Client: What chemical problem does this site pose?

Consultant: It is mostly helical and mixes two characters. Greasy and aromatic side chains, such as leucines, phenylalanines and tyrosines, lie among acids and bases of both signs. A binder has to cover the former without leaving the latter unpaired or facing like charge.

Client: The target is the Nitrosopumilus output domain-containing protein from an uncultured archaeon, and the binder is an antibody Fv. Residues are numbered straight along each chain as shown.
Target sequence: MLPDINKVKKALVSLALEESLLEIGGSKLLHDVFRILYEKFQSYLPDCYDHPEYLRGVFSELDSGTADVFLESINEKLEEFAYQKPIGEFLLKISKIKCKVI
Starting VH and VL: VH: QVQLPESGPRLVKPSETLSLTCSVSGESITAENTSWTWIRQHPGKGLEWIGNIPSIDNIKYSPSLKTRLTISIDTSKNQFYLRLNSATAADTAVYYCARQKGSSSSSSGKSRLKAVWGQGTTVTVSS VL: DIVMTQSPLSLPVTPGEPASISCRSSQSQGLGRRSNDVDWYLQKPGQSPQLLIYLNSYRLSGVPDRFSGSGSGTYFTLKISRVEAEDVGVYYCMQADPNGRTFGQGTKVEIK

Co-folded model of the target and the binder:
Amino acid sequence: MLPDINKVKKALVSLALEESLLEIGGSKLLHDVFRILYEKFQSYLPDCYDHPEYLRGVFSELDSGTADVFLESINEKLEEFAYQKPIGEFLLKISKIKCKVI
Amino acid sequence: QVQLPESGPRLVKPSETLSLTCSVSGESITAENTSWTWIRQHPGKGLEWIGNIPSIDNIKYSPSLKTRLTISIDTSKNQFYLRLNSATAADTAVYYCARQKGSSSSSSGKSRLKAVWGQGTTVTVSS
Amino acid sequence: DIVMTQSPLSLPVTPGEPASISCRSSQSQGLGRRSNDVDWYLQKPGQSPQLLIYLNSYRLSGVPDRFSGSGSGTYFTLKISRVEAEDVGVYYCMQADPNGRTFGQGTKVEIK
């Protein structure tokens, strides 16, 4: 067993977020999201695992099409891990957050 | 205008608790897109980050101070606090509080971040 | 923990000439390949520190455009294209990660 399973889950989620943004809009989109998180929450991409509400700020700043693709990409990248309760709960939370923003 | 006076005892005995208050005037401490920070500067040395409040639910602490450190907020008094237990001479420093405020707009080309710092308060830990 | 190493530690300048300060991080990218951008602070003589630049290159409101920042990975640079007398003070880089924030030792800029 891994000694810090929550650290691994945080890393998985953070990687999914980063890879999604890079695939959608490259370094420019990734840095735009860094700027949103920094300016609104003084926070960084990995913090979204423990604070999924920070993604409300991200979704509201992105155009609607980009935000849709971002959520879809996150779901796809974490799909195989969604059986783990904390990951499944994270995915559910961000879907609800996105629905309320849009 | 936002002002951030720091206050608290200037002399603290070793092993006692160092306690400081940052009083926020000109703005609510619960304002959106706003983060509150403690930084200190040791005599003749550079800056050291102590901790900050990026949001009311998310307080971050310096790993080296974390076991002795509490940062808290009182929204009714519009103040935030620094409490450092088991003070030693190594805690002698000028302590600053600071606020950073962003915009909800993503306008390009110009910075949307604003920053305000307190004047600093010197705390000496000595017998 | 990150260690931020600044160079030079002391930088005597002549007004009107360029100046350059470097900052190196002991850590590369963390988990998730995130770029570890830096912020730059200035503490003028007798004043509180002030944020100049965040996320490598964004200037705060009121910061002159003669200040520019750049870098990636573990190496970052602050440049002043034409130093003015009001630019004297101690410059600090700072890098943040999810666990904390670390300042460099400072670079004292002063007139020759």
């Amino acid at each position: 067993m891994l000694p810090d399973i929550n650290k691994v889950k945080k890393a998985l989620v953070s990687l999914a977020l980063e890879e999604s943004l890079l695939e959608i809009g490259g370094s420019k989109l990734l840095h735009d999201v860094f700027r949103i998180l920094y300016e609104k929450f003084q926070s960084y991409l990995p913090d979204c695992y423990d604070h999924p509400e920070y993604l409300r700020g991200v979704f509201s700043e992105l155009d609607s099409g980009t935000a849709d693709v971002f959520l879809e990409s996150i779901n796809e990248k974490l799909e195989e891990f969604a059986y783990q309760k904390p990951i499944g709960e994270f995915l559910l939370k961000i879907s609800k957050i996105k629905c309320k923003v849009i | 205008q936002v002002q951030l006076p720091e206050s608290g005892p200037r002399l603290v005995k070793p092993s006692e608790t160092l306690s400081l208050t940052c009083s926020v005037s000109g703005e609510s401490i619960t304002a959106e897109n706003t983060s509150w920070t403690w930084i200190r500067q040791h005599p003749g040395k550079g800056l050291e980050w102590i901790g900050n409040i990026p949001s009311i639910d998310n307080i971050k602490y310096s790993p080296s101070l974390k076991t002795r450190l509490t940062i808290s907020i009182d929204t009714s008094k519009n103040q935030f606090y620094l409490r450092l237990n088991s003070a030693t001479a190594a805690d002698t420093a000028v302590y600053y509080c600071a606020r950073q405020k962003g915009s909800s707009s993503s306008s390009s080309g110009k910075s949307r971040l604003k920053a305000v710092w307190g004047q600093g308060t010197t705390v000496t830990v000595s017998s | 923990d990150i260690v931020m190493t600044q160079s030079p530690l002391s930088l005597p300048v002549t007004p009107g000439e360029p100046a350059s300060i470097s900052c190196r991080s002991s850590q590369s990218q963390g988990l998730g390949r995130r770029s570890n951008d830096v912020d730059w602070y200035l503490q003028k003589p007798g004043q509180s520190p002030q944020l100049l630049i965040y996320l490598n290159s964004y200037r705060l409101s009121g910061v002159p455009d003669r200040f520019s920042g750049s870098g990636s990975g573990t190496y970052f640079t602050l440049k002043i294209s034409r130093v003015e007398a009001e630019d004297v003070g101690v410059y600090y880089c700072m890098q943040a990660d999810p666990n904390g924030r670390t300042f460099g030792q400072g670079t004292k800029v002063e007139i020759k």

Consultant: One caution first: the structures and the changes in binding discussed here all come from computation, and none has been measured.

Client: Round one makes two edits, Ser55Arg in CDR-H2 of VH and Arg34Tyr in CDR-L1 of VL. Classify their joint effect on interface affinity: enhancing, neutral, or detrimental?

Consultant: Enhancing, by prediction, and both edits enter the working design. VH Ser55 only grazes target Tyr54, whereas Arg55 forms a salt bridge with target Glu53. VL Arg34 offers target Glu18 just a backbone hydrogen bond. Tyr34 instead packs against target Tyr44, Pro46 and Asp47, and hydrogen-bonds to Asp47. Paired charge on one side and an aromatic ring on the other plausibly both help, but the round can't separate them.

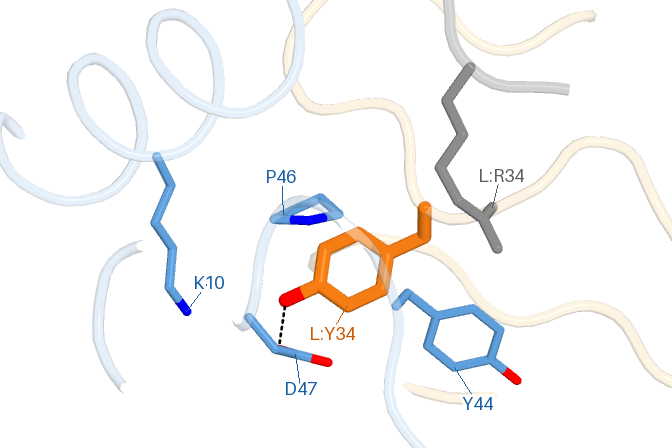
VL Arg34Tyr with target residues Lys10, Tyr44, Pro46 and Asp47; the old side chain is gray, the new one orange and the target blue. These views use one predicted model apiece and draw its polar contacts as dashes; the discussion ignores those that don't recur across predictions.

Client: Round two stays in VL, with Asp37Phe in CDR-L1 and Pro98Gln in CDR-L3. Rate the pair as a modification to the binder's binding.

Consultant: Beneficial, most likely, so the working design takes both. Asp37 hydrogen-bonds to target His31; Phe37 gives that up and packs on target Phe34 and Tyr44. Gln98 rests on target Pro46, where Pro98 has no steady contact. VL Tyr34 also shifts, leaving Tyr44, Pro46 and Asp47 for target Glu18 and Leu22. A likely reason for the gain is that an aromatic side chain suits aromatic neighbors better than an acid does, though Gln98 may contribute.

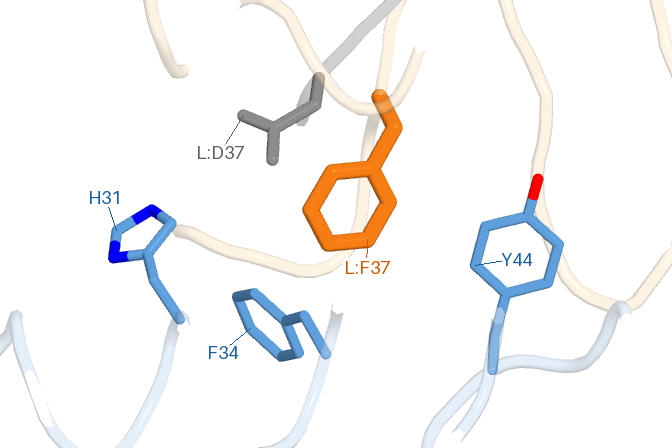
VL Asp37Phe with target residues His31, Phe34 and Tyr44.

Client: Round three combines VH Ser35Leu, in CDR-H1, with VL Tyr34Glu. Can you tell me whether binding to the target gets better or worse?

Consultant: Worse, most likely, and the working design stays as it is. In it, VL Tyr34 touches target Glu18, Leu22, Leu30, His31 and Phe34. Glu34 keeps only Leu22 and a backbone hydrogen bond to Glu18. VH Leu35 still packs on target Gln42, as Ser35 does. The probable trouble is an acid placed near the acidic Glu18 in exchange for a broad aromatic contact, but Leu35 can't be cleared of blame.

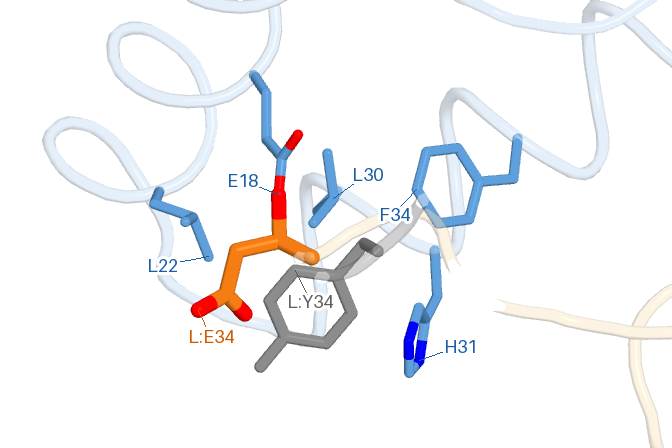
VL Tyr34Glu with target residues Glu18, Leu22, Leu30, His31 and Phe34.

Client: Round four pairs VH Ser107Thr, in CDR-H3, with VL Phe37Leu. Classify the effect on interface affinity.

Consultant: Neutral, by prediction, so neither edit is kept. Leu37 packs on target Phe34 and Tyr44, just as Phe37 does. VH Thr107 brushes target Glu61, where Ser107 has no steady contact. The likely reading is that position 37 wants a greasy side chain and doesn't insist on a ring.

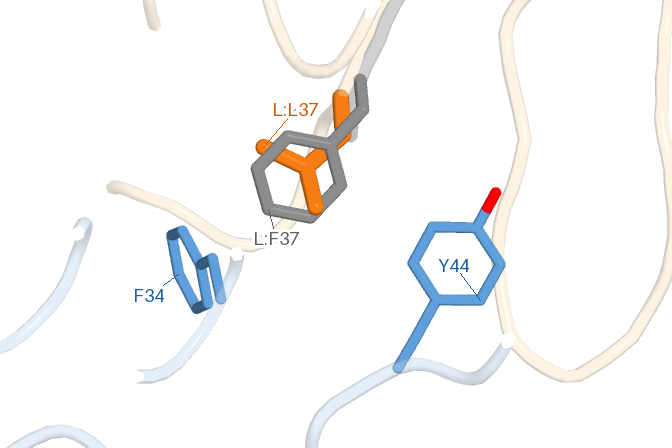
VL Phe37Leu with target residues Phe34 and Tyr44.

Client: Round five has VH Ser111Tyr, in CDR-H3, and VL Tyr34Ile. Rate it.

Consultant: Harmful, most likely, and the working design is unchanged. Ile34 gives up nearly everything Tyr34 holds and merely grazes target Glu18. VH Tyr111 finds no steady partner, and VH Asn58 loses its contacts with target His51 and its hydrogen bond to Tyr54. Nearby VL residues pick up contacts with His31, evidently without making up the difference. Ile is greasy but lacks the ring, which may be what this spot misses.

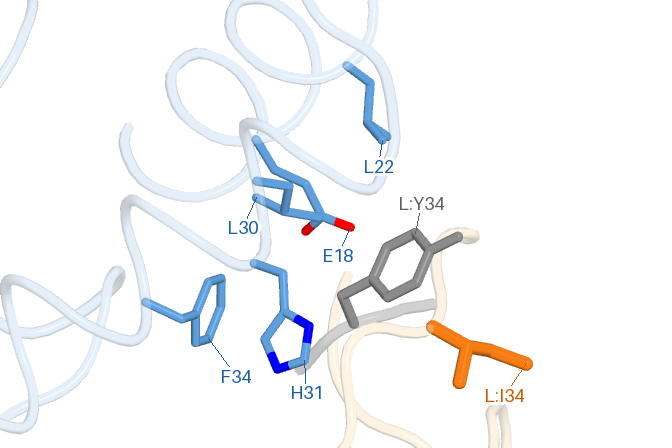
VL Tyr34Ile with target residues Glu18, Leu22, Leu30, His31 and Phe34.

Client: Round six makes three edits: VH Thr34Gly in CDR-H1, VL Tyr34Arg and VL Gln98Pro. Does binding get better or worse?

Consultant: Much worse, according to the model, so all three are dropped. Arg34 does gain a salt bridge with target Glu18 and still touches Leu22, but it loses Leu30, His31 and Phe34. VH Gly34 adds a backbone-to-backbone hydrogen bond with target Lys40, and VL Pro98 still packs on Pro46. A matched charge apparently doesn't repay the lost aromatic contact, although the other two edits may share the damage.

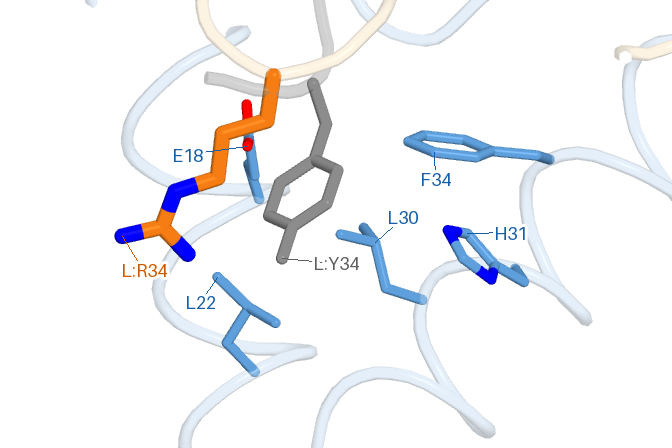
VL Tyr34Arg with target residues Glu18, Leu22, Leu30, His31 and Phe34.

Client: Round seven combines VH Lys60Asp, in CDR-H2, with VL Asp39Leu, in CDR-L1. Classify the effect.

Consultant: Strongly detrimental, by prediction; the working design keeps Lys60 and Asp39. Lys60 forms a salt bridge with target Asp47, while Asp60 sets acid near acid. VL Leu39 packs on target Tyr38 but can't keep Asp39's hydrogen bond to it. Charge repulsion at Asp47 is a natural explanation, with the lost hydrogen bond a possible second cause.

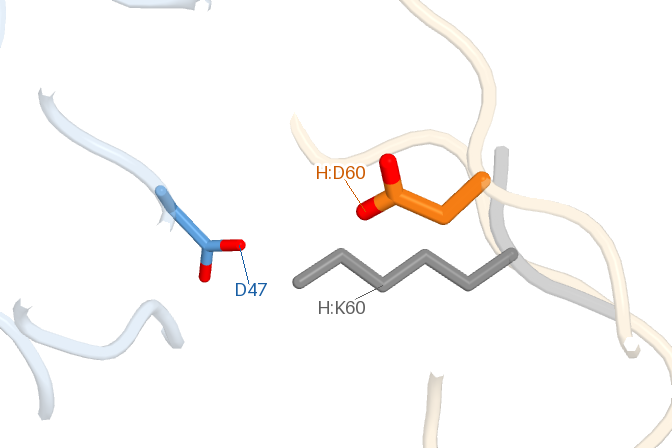
VH Lys60Asp with target residue Asp47.

Client: Round eight has VH Ser104Leu, in CDR-H3, and VL Tyr54Lys, in the framework. Rate it.

Consultant: Very harmful, most likely, so neither is adopted. VL Tyr54 packs on target Tyr38 and Glu39 and hydrogen-bonds to Glu39. The model can't place Lys54 reliably, nor VH Leu104, whose predecessor Ser104 only skims target Lys40. Losing the tyrosine's settled contacts may explain much of the drop, but with both new side chains uncertain, that stays tentative.

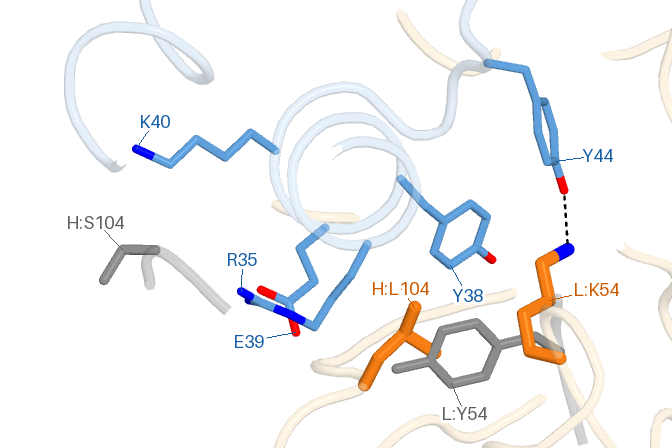
VL Tyr54Lys and VH Ser104Leu with target residues Arg35, Tyr38, Glu39, Lys40 and Tyr44.

Client: Round nine pairs VH Ser35Gly with VL Ala96Lys, in CDR-L3. Better or worse?

Consultant: Most likely neither, and the working design stands. Lys96 keeps Ala96's packing on target Tyr44 and adds contact and a hydrogen bond with Tyr38. VH Gly35 barely meets Gln42, and VH Asn58 loses its contacts with His51 and its hydrogen bond to Tyr54. Polar gains in VL may simply be offset by losses in VH.

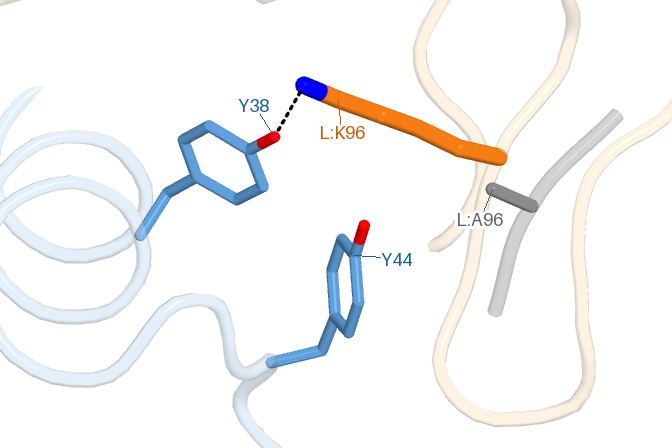
VL Ala96Lys with target residues Tyr38 and Tyr44.

Client: Round ten makes three edits: VH Ser35Asn, VL Tyr58Phe in CDR-L2, and VL Ala96Val. Classify the effect.

Consultant: Strongly detrimental, by prediction, and none is carried forward. Yet the edited positions hold their contacts: Asn35 on target Gln42, Val96 on Tyr44, and Phe58 on Arg35 with His31 added. The visible losses lie elsewhere, where VL Tyr34 lets go of Glu18 and His31, and VH Pro54 of Gln42. The contacts don't show which edit is responsible, or why the drop is so large.

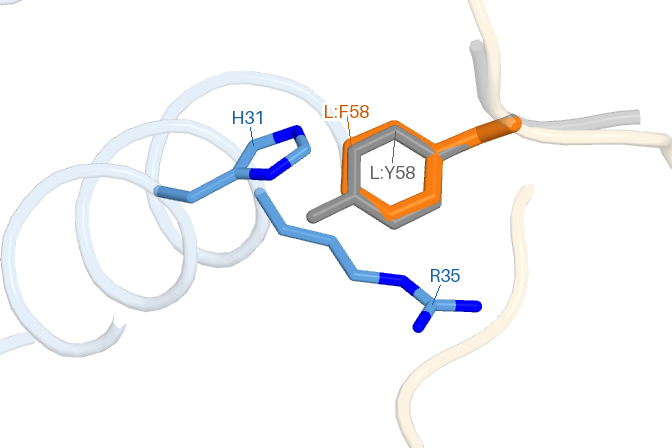
VL Tyr58Phe with target residues His31 and Arg35.

Client: Round eleven has VH Pro54Leu in CDR-H2, VH Gln100Tyr in CDR-H3 and VL Asn99Asp in CDR-L3. Rate the set.

Consultant: Neutral, most likely, so the working design doesn't change. Leu54 trades target Gln42 for Phe41 and Tyr54. Tyr100 packs on Gln42, where Gln100 just touches Tyr38, and VL Asp99 forms a salt bridge with target Lys7. Against that, VL Tyr34 loses His31 and VL Gln98 loses Pro46. New contacts at one edge seem to be paid for at another.

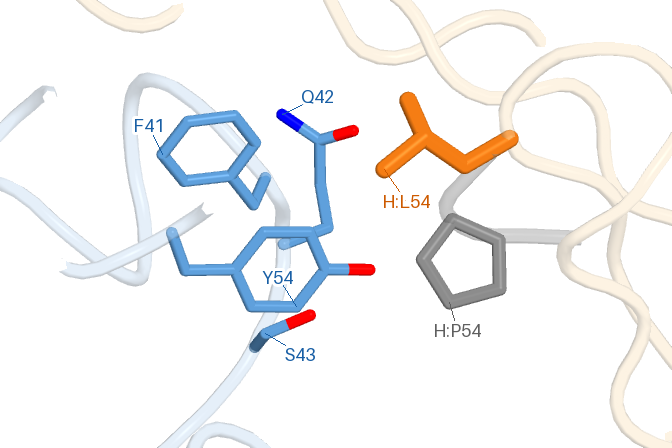
VH Pro54Leu with target residues Phe41, Gln42, Ser43 and Tyr54.

Client: Round twelve combines VH Lys114Asn, in CDR-H3, with VL Gly32Ser, in CDR-L1, and VL Asp97Thr, in CDR-L3. Better or worse?

Consultant: Worse, most likely, and all three are left out. On contacts alone that is surprising: Ser32 gains a backbone hydrogen bond to target Glu18, and neighboring VL Ser35 also hydrogen-bonds to it. VL Thr97 loses only a faint touch on Tyr44, and VH position 114 has no steady contact before or after. Nothing here accounts for the decline.

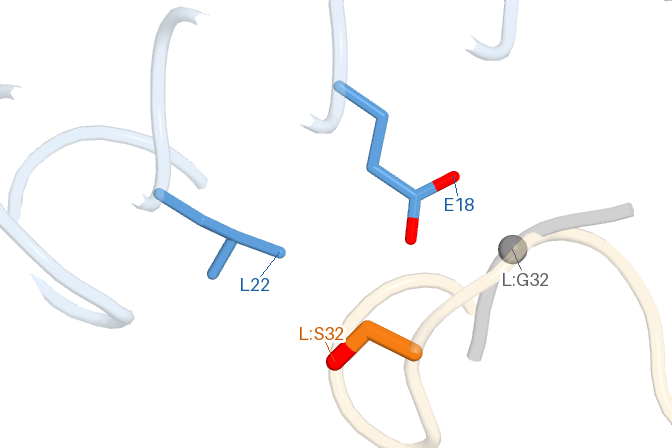
VL Gly32Ser with target residues Glu18 and Leu22.

Client: Round thirteen has VH Ile56Asn in CDR-H2, VL Leu60Ala in CDR-L2 and VL Asp97Leu in CDR-L3. Classify the effect.

Consultant: Enhancing, by prediction, and all three join the working design. Ile56 has no steady partner, while Asn56 packs on target Glu53 and Tyr54. VH Asn58 now hydrogen-bonds to Ser43 and Asp47 rather than His51. VL Leu97 gains a backbone hydrogen bond to Tyr44, and position 60 touches nothing either way. A polar side chain plausibly suits the ground beside Glu53 better than a greasy one, but the credit belongs to the set.

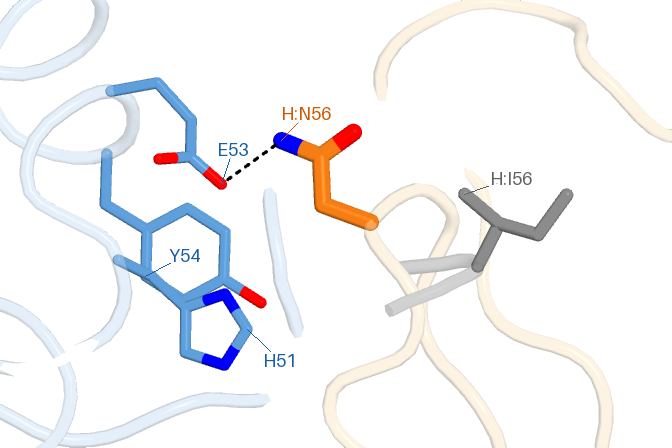
VH Ile56Asn with target residues His51, Glu53 and Tyr54.

Client: Round fourteen makes two VH edits, Ser35Ala and Ile59Thr, the latter in CDR-H2. Rate them.

Consultant: Harmful, most likely, so both are rejected. Ala35 packs on target Gln42 as Ser35 does, and position 59 has no steady contact before or after. The losses fall on neighbors: VH Pro54 leaves Phe41, and VH Asn58 drops its hydrogen bonds to Ser43 and Asp47. Those lost contacts could account for the decline, but not for which edit causes it.

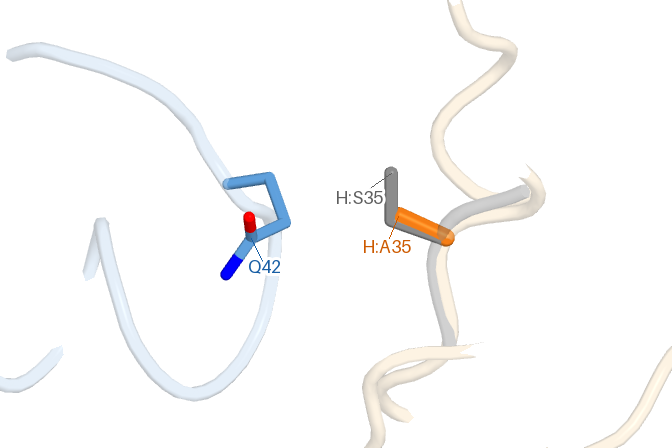
VH Ser35Ala with target residue Gln42.

Client: Round fifteen pairs VL Gln29Leu with VL Arg33Asn, both in CDR-L1. Better or worse?

Consultant: Worse, most likely, and the working design keeps Gln29 and Arg33. Arg33 forms a salt bridge with target Glu18 and packs on it, Leu22, Leu30 and Phe34. Asn33 hydrogen-bonds to Glu18 but keeps only Leu22 of the greasy contacts. Position 29 has no steady contact either way. The shorter, uncharged side chain is the likelier culprit.

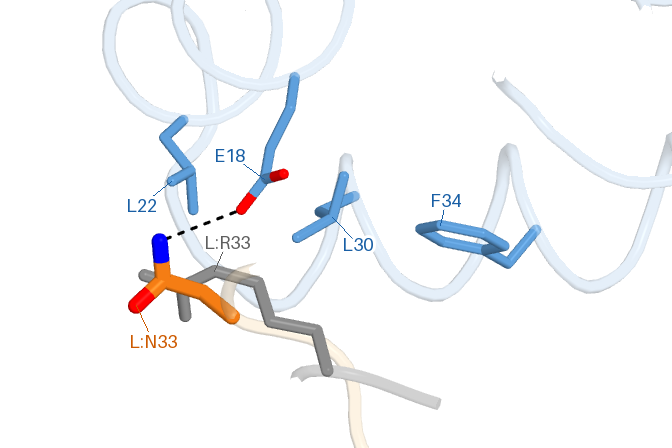
VL Arg33Asn with target residues Glu18, Leu22, Leu30 and Phe34.

Client: Which design stands at the end?

Consultant: The one from round thirteen. It carries VH Ser55Arg and Ile56Asn, with VL Arg34Tyr, Asp37Phe, Leu60Ala, Asp97Leu and Pro98Gln, and is predicted to bind far better than the start.
Final VH and VL: VH: QVQLPESGPRLVKPSETLSLTCSVSGESITAENTSWTWIRQHPGKGLEWIGNIPRNDNIKYSPSLKTRLTISIDTSKNQFYLRLNSATAADTAVYYCARQKGSSSSSSGKSRLKAVWGQGTTVTVSS VL: DIVMTQSPLSLPVTPGEPASISCRSSQSQGLGRYSNFVDWYLQKPGQSPQLLIYLNSYRASGVPDRFSGSGSGTYFTLKISRVEAEDVGVYYCMQALQNGRTFGQGTKVEIK

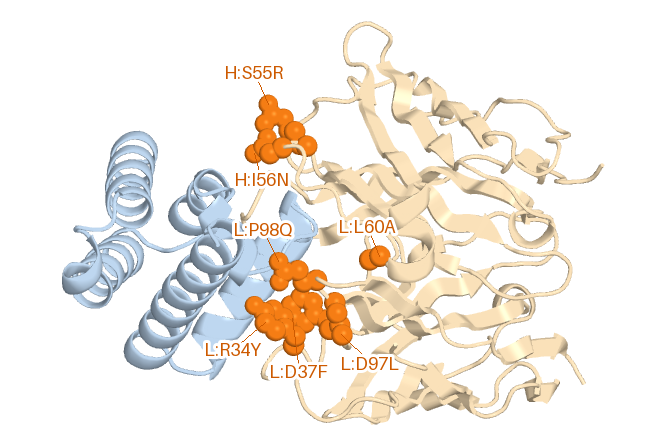
The whole final complex, with the target pale blue, the binder pale orange and the side chains that differ from the start shown as orange spheres.

Client: What, then, does this target want from a binder?

Consultant: In VL, the predictions favor a tyrosine at 34. Glu, Ile and Arg all fare worse there, though always alongside other edits. Position 37 wants a greasy side chain, Phe or Leu, against target Phe34 and Tyr44. Arg33 should stay long and positive for Glu18, and Tyr54 should stay aromatic for Tyr38 and Glu39.

In VH, position 60 calls for a positive charge facing Asp47. Asn56 looks useful beside Glu53 and Tyr54, and Asn58 serves as a polar partner for Ser43 and Asp47. Arg55 arrives with a gain, but its salt bridge isn't among the confident contacts of the final model, so its value is less sure. Ser35 is best left alone: Gly is tolerated in company, while Leu, Asn and Ala each appear in a losing set.

Client: And what should a designer avoid?

Consultant: Acids facing Asp47 or Glu18, above all. Avoid, too, trading a broad aromatic contact for a single charge pair, as Arg34 does. Finally, new contacts alone are no guarantee: the Gly32Ser round gains hydrogen bonds and is still predicted to bind worse.